Researcher: How does the starting design, a 93-residue minibinder, sit on its target, an alphaproteobacterial T6SS transcription factor RovC-like DNA binding domain-containing protein?

Target: MKVTKDDFLDQPPGGASLTAYDEAHAKLYLRLLDAEAKGAAWQDVAEVLFGLNAKDEPERASRVYAAHLARARWMTEHGFGQLLGSRLH

Starting binder: SSPPERFEEAVEKLLESLRENTATEEEAREVIEAASHLEAGPQLAMKKFIRLQRSLVKKMVKLPKGSPERERLRRKAEKLAEALLEFVDFIMQ

Predicted structure:
Amino acid sequence: MKVTKDDFLDQPPGGASLTAYDEAHAKLYLRLLDAEAKGAAWQDVAEVLFGLNAKDEPERASRVYAAHLARARWMTEHGFGQLLGSRLH
Amino acid sequence: SSPPERFEEAVEKLLESLRENTATEEEAREVIEAASHLEAGPQLAMKKFIRLQRSLVKKMVKLPKGSPERERLRRKAEKLAEALLEFVDFIMQ
Repeated sequence: MKVTKDDFLDQPPGGASLTAYDEAHAKLYLRLLDAEAKGAAWQDVAEVLFGLNAKDEPERASRVYAAHLARARWMTEHGFGQLLGSRLH
Repeated sequence: SSPPERFEEAVEKLLESLRENTATEEEAREVIEAASHLEAGPQLAMKKFIRLQRSLVKKMVKLPKGSPERERLRRKAEKLAEALLEFVDFIMQ
């Protein structure tokens, strides 16, 4: 039931609670955090993880990258903890 | 052993079982139970995993390419990244 890279929203649903979208993209968020920590260029990350060409769609690719990175950081602080707690009770 | 040591032990046991494809729901619950004795509980468990992996990567990229310490950190960070992905697969099943 894993989502492909063609199965993403430009803006992840947000808020204080874990969403079904977050659960479906949990591994994407981990990969995004790892790439960011390695200093990978956002253009390369957008292509590898989202299939977006930053030369063809620079504004969209930048928005998708930034929005998912922001949600990935929220996942680190809150979301993964909620995921673990909800699935192991 | 102390609560942080118990948490680390539970995590190591689960990670070993995940690598061997023998992980059980009981082992995952042991991680949660051990985390419940930490100040922040399960949220702390996942936060600590991810932050440790990220800190190793950030330290690694600052070291000279080819250095033994850089390679040691790269291997450790890769092991943790793989374990995080496998753990997420396990809890999502």

Modeller: Mainly through its third and fourth helices. Binder M46, I50, L85 and V88 cover a hydrophobic patch around target L30 and F80. Binder K47 and R51 form salt bridges with target E77, and binder D89 with target K27. The structures and every change in binding are predictions, not measurements.

Researcher: What consequence does the binder mutation E33R have for binding?

Modeller: Predicted binding becomes much stronger. This helix 2 position has no stable target contact before or after. The binder settles differently, and its I91 leaves target L84 and L88. The charge reversal may act indirectly, but the contacts don't explain the gain. This becomes the working design, the basis for comparison.

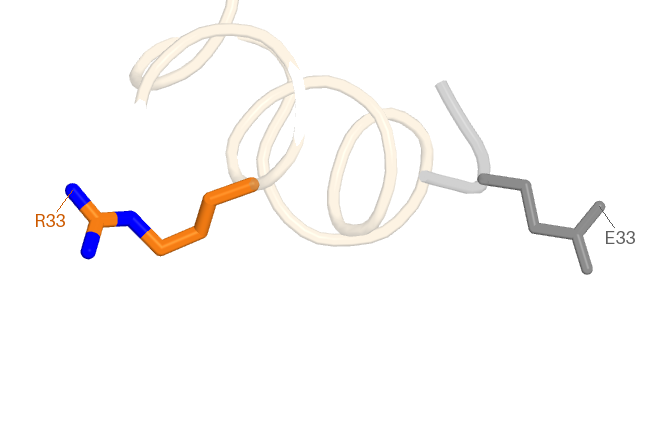
E33R, with the old binder overlaid on the new pose, the old side chain gray and the new orange; target residues, blue in close-ups, are too distant to appear. Throughout, dashed lines are the polar contacts of just the one model drawn; the text goes by what most predictions agree on, which may be fewer bonds.

Researcher: If we make M46F, do we lose affinity?

Modeller: Yes, predicted affinity falls sharply. In helix 3, methionine lies against target F80, G81 and L84. Phenylalanine loses G81 and the binder moves, suggesting that a rigid ring fits less well than a flexible chain.

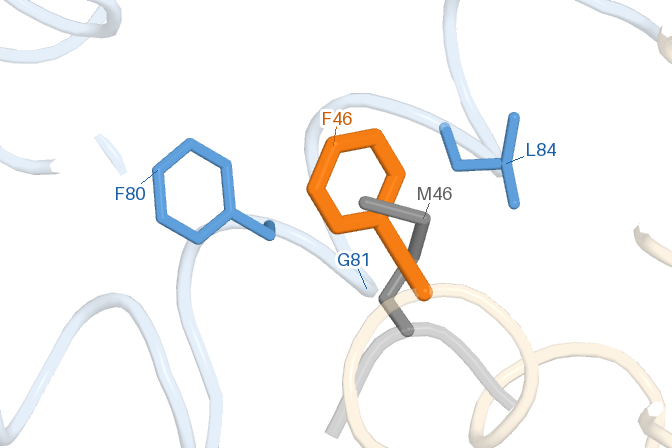
M46F with target F80, G81 and L84.

Researcher: Would Q43A make the binder better?

Modeller: Probably not; it looks far worse in the prediction. Both side chains touch target G81 from helix 3. The binder repositions, but the contacts offer no clear cause.

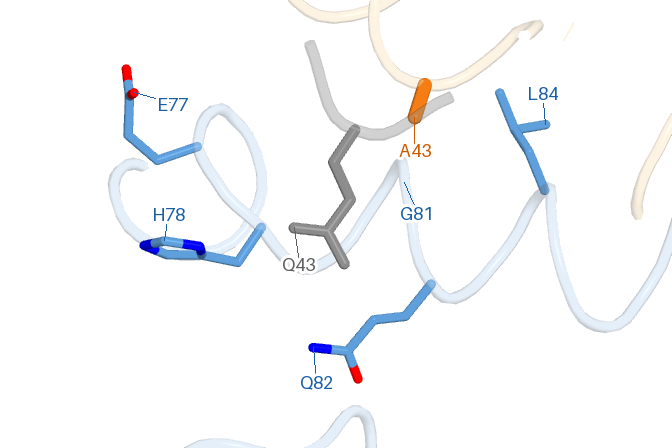
Q43A with target E77, H78, G81, Q82 and L84.

Researcher: With F7Y, does the binder become less sticky?

Modeller: Yes, it is predicted to be less sticky. Phenylalanine in helix 1 meets target L84, R87 and L88. Tyrosine loses L84 as the binder moves; its hydroxyl may suit these leucine-rich surroundings poorly.

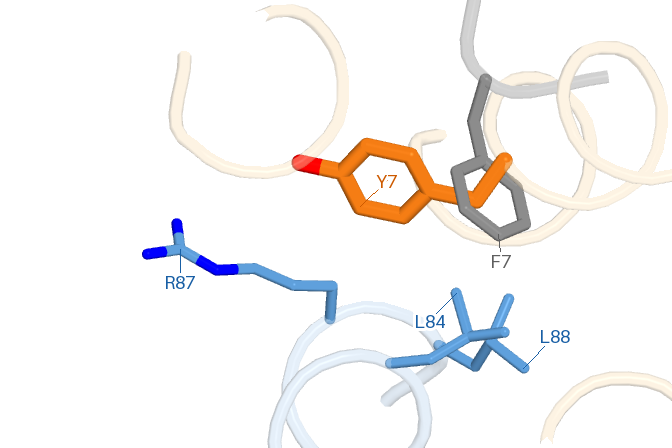
F7Y with target L84, R87 and L88.

Researcher: Does V57Y weaken or strengthen the grip?

Modeller: It greatly weakens the modelled grip. Tyrosine keeps valine's contacts from helix 3 to target A37 and K38, and adds a hydrogen bond to target D34. Yet the binder is displaced, so the ring's bulk may cost more than that bond returns.

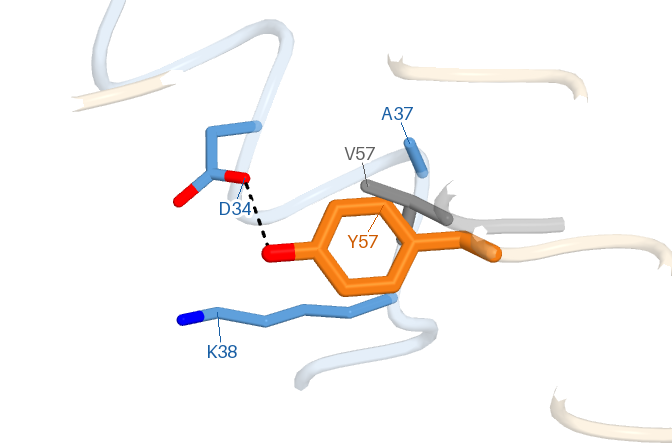
V57Y with target D34, A37 and K38.

Researcher: How would I91F change engagement with the target?

Modeller: It is expected to weaken engagement greatly. Isoleucine in helix 4 rests against target L83 and R87, and its backbone hydrogen-bonds to R87. Phenylalanine holds none of these contacts, perhaps because the ring cannot fit there.

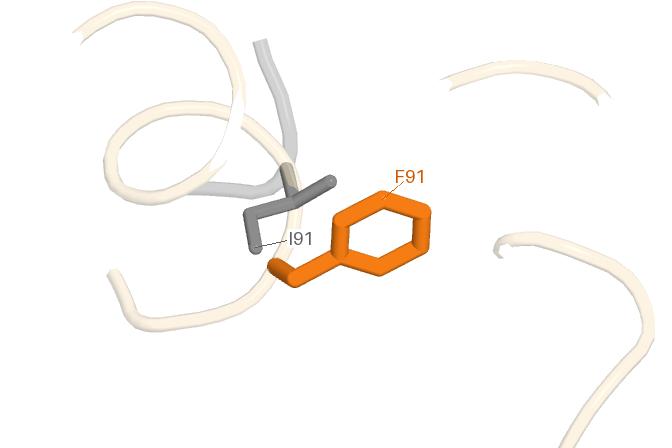
I91F, with the old binder overlaid on the new pose and no target residue near enough to draw.

Researcher: What does K47D do to binding?

Modeller: Predicted binding becomes much weaker. Lysine in helix 3 lies along target E77 and pairs with its charge. Aspartate touches only target T76, and its negative charge is probably unwelcome near E77.

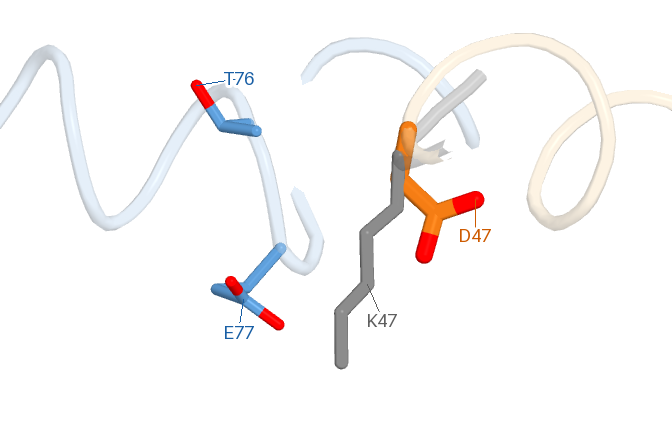
K47D with target T76 and E77.

Researcher: Do we lose affinity with L85V?

Modeller: Yes, computed affinity falls. Leucine in helix 4 spans target K27, L30 and R31. The shorter valine misses R31, so reach seems to matter.

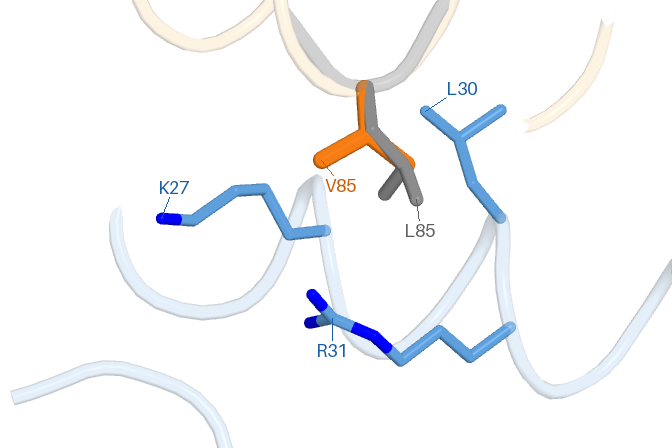
L85V with target K27, L30 and R31.

Researcher: Would I50M improve the binder?

Modeller: Probably not; predicted binding is far worse. Isoleucine in helix 3 nestles among target L30, T76 and F80. With methionine, the binder rearranges and this position meets target L84 and L88 instead. Hydrophobicity alone apparently isn't enough.

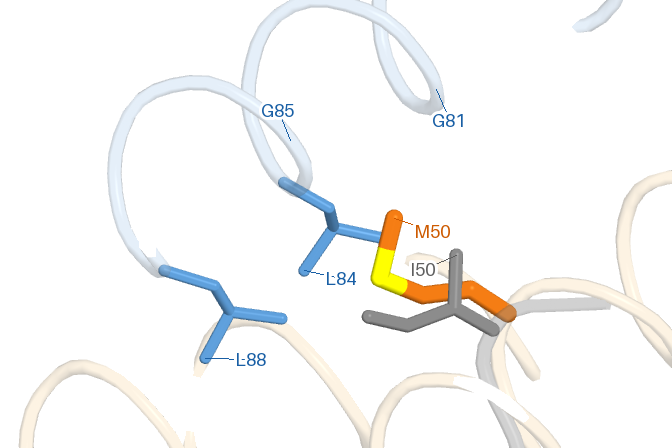
I50M, with the old binder overlaid on the new pose, beside target G81, L84, G85 and L88.

Researcher: Is the I91Y design less sticky?

Modeller: Yes, less sticky by prediction. Like phenylalanine, tyrosine gives up target L83 and R87, including the backbone hydrogen bond, and here the binder also moves. This position seems to prefer an aliphatic side chain to a ring.

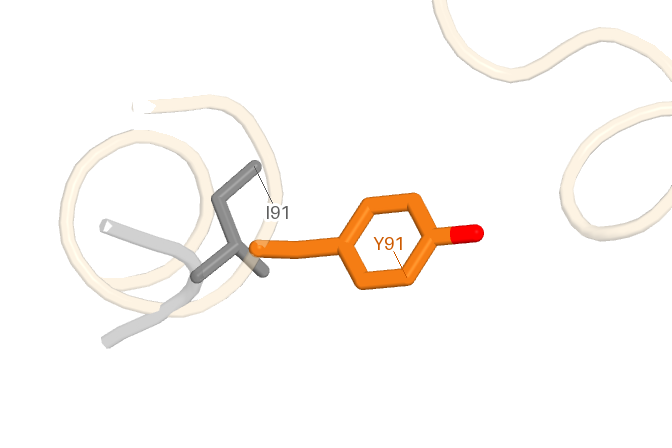
I91Y, with the old binder overlaid on the new pose and no target residue within drawing range.

Researcher: Does R51E loosen or tighten the grip?

Modeller: It loosens the predicted grip. Arginine's salt bridge from helix 3 to target E77 gives way to neighbouring negative charges, and the binder adjusts its position. Repulsion is a likely cause.

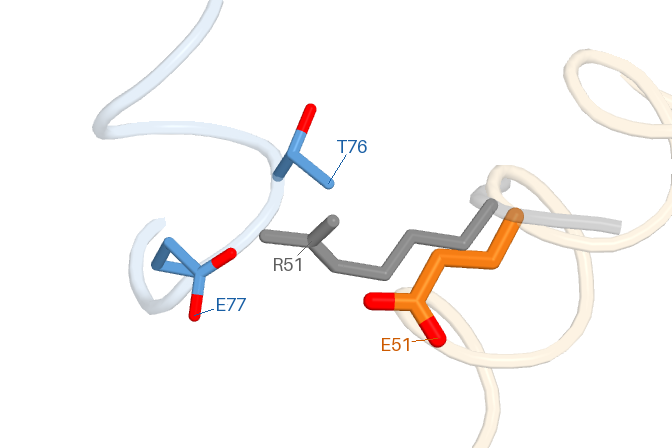
R51E with target T76 and E77.

Researcher: How would K47Q change engagement?

Modeller: It weakens modelled engagement. Glutamine still lies against target E77 and hydrogen-bonds to its side chain and backbone, but the salt bridge is gone. Together with K47D, this suggests that a neutral partner is less costly than an acidic one, while positive charge suits best.

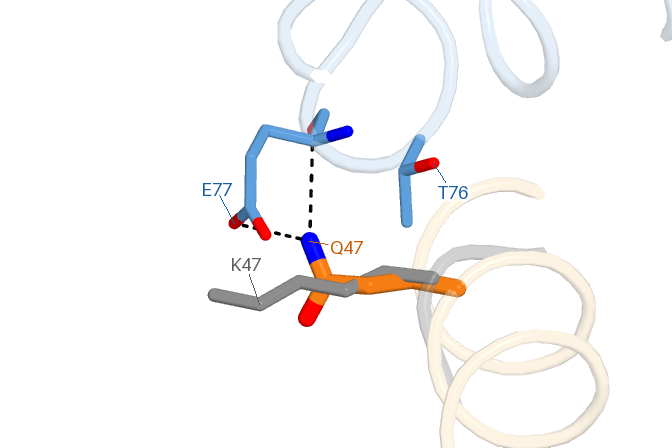
K47Q with target T76 and E77.

Researcher: What consequence does Q43H have?

Modeller: Predicted binding becomes weaker. Histidine, like alanine, keeps the contact with target G81 while the binder moves. Glutamine is preferred to both, for reasons the contacts leave open.

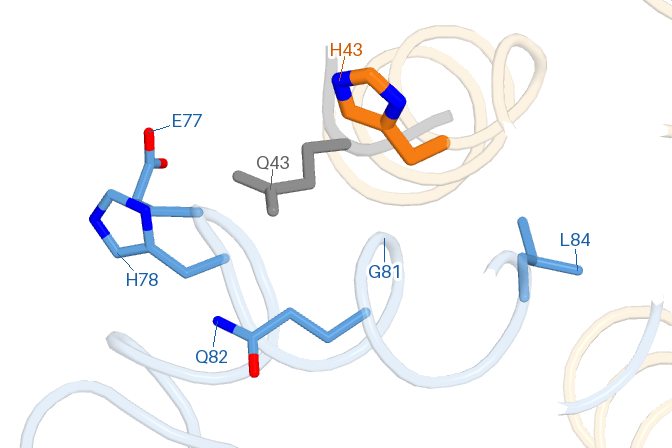
Q43H with target E77, H78, G81, Q82 and L84.

Researcher: If we make I50E, do we lose affinity?

Modeller: Yes, predicted affinity drops steeply. Like methionine, glutamate abandons target L30, T76 and F80 for L84 and L88 in a rearranged complex. Burying a charge is generally costly, but the shared result suggests that isoleucine's branched shape matters too.

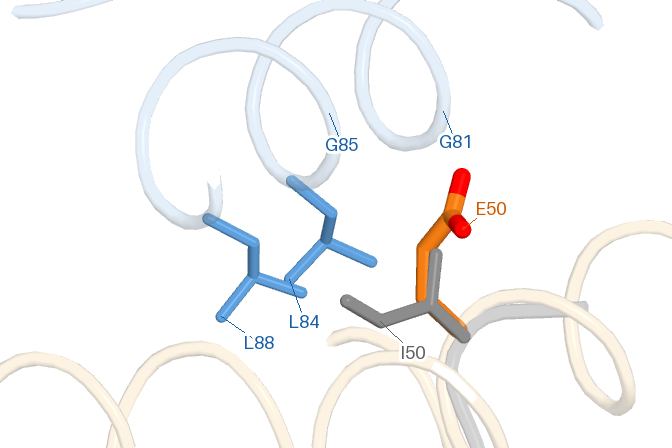
I50E, with the old binder overlaid on the new pose, beside target G81, L84, G85 and L88.

Researcher: Would K58L make the binder better?

Modeller: Probably not; the prediction looks worse. Either residue touches target A37 from helix 3, and the binder's placement changes. The contacts give no clear reason.

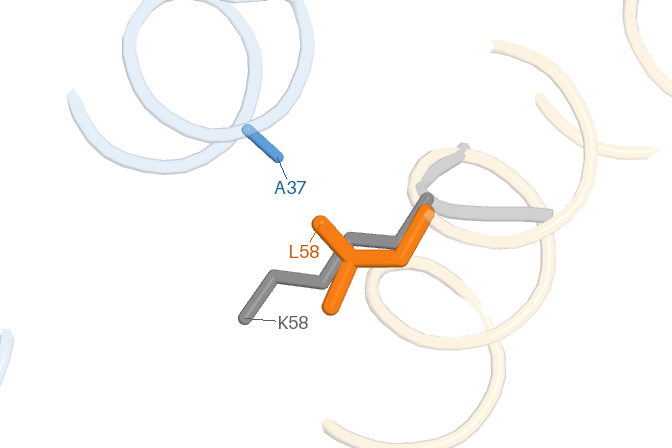
K58L with target A37.

Researcher: With R54Q, does the binder become less sticky?

Modeller: No, it is predicted to become stickier. Arginine in helix 3 leans on target L33, hydrogen-bonds to its backbone and forms a salt bridge with target E36. Glutamine merely grazes target L33 and A37. Lost contacts don't explain a gain, though arginine may have cost more to immobilize and strip of water than it returned. The working design now carries E33R and R54Q.

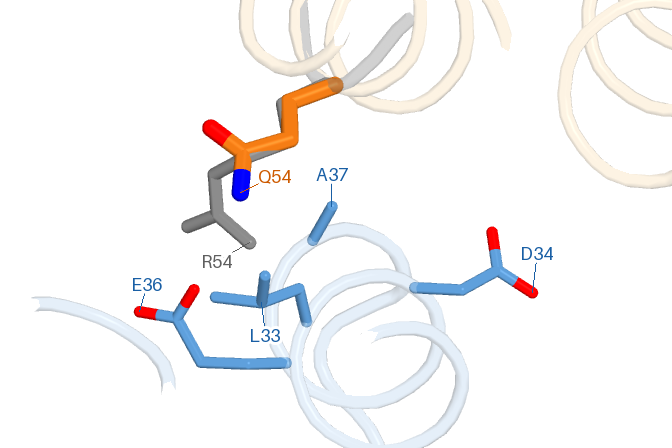
R54Q with target L33, D34, E36 and A37.

Researcher: Does P4L weaken or strengthen the grip?

Modeller: It greatly weakens the expected grip. Neither residue in this loop has a lasting target contact, but nearby binder F7 loses target L84, R87 and L88. Proline's rigidity may help position helix 1.

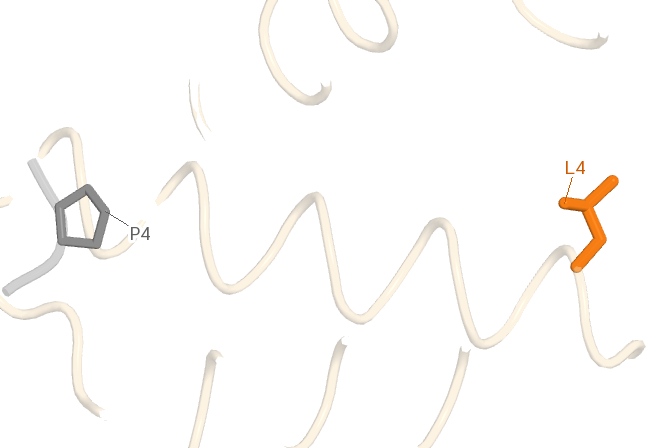
P4L, with the old binder overlaid on the new pose and no target residue close enough to show.

Researcher: How would M46F change engagement now that R54Q is present?

Modeller: It again weakens predicted engagement greatly. Phenylalanine keeps target F80 and L84 but loses G81. Binder F7 also loses target L84 and R87, and binder L38 loses L84, suggesting that the ring disturbs neighbouring packing.

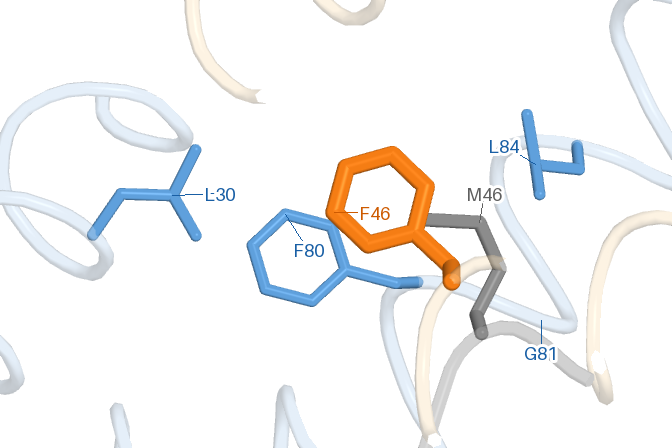
M46F with target L30, F80, G81 and L84.

Researcher: Which design is best overall?

Modeller: The one with E33R and R54Q, predicted to bind far better than the start, with a confidently modelled interface.

Final binder: SSPPERFEEAVEKLLESLRENTATEEEAREVIRAASHLEAGPQLAMKKFIRLQQSLVKKMVKLPKGSPERERLRRKAEKLAEALLEFVDFIMQ

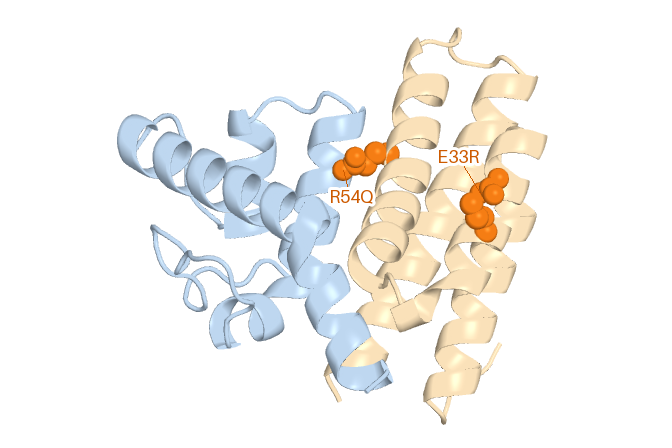
The final complex, with the target pale blue, the binder pale orange and the side chains of E33R and R54Q as orange spheres.

Researcher: What does this target want from a binder?

Modeller: The predictions favor closely fitted hydrophobic side chains: flexible methionine at binder 46 against target F80, G81 and L84, branched isoleucine at 50 against L30, T76 and F80, and leucine at 85 reaching R31. They also favor phenylalanine at binder 7, small valine at 57 and isoleucine at 91.

Target E77 appears to want positive partners at binder 47 and 51, whereas binder 54 does better with glutamine despite losing a salt bridge. For less clear reasons, the predictions prefer binder P4, R33, Q43 and K58. They argue against aromatic rings at binder 46, 57 and 91, acidic residues near target E77, and assuming that an extra hydrogen bond makes a better design.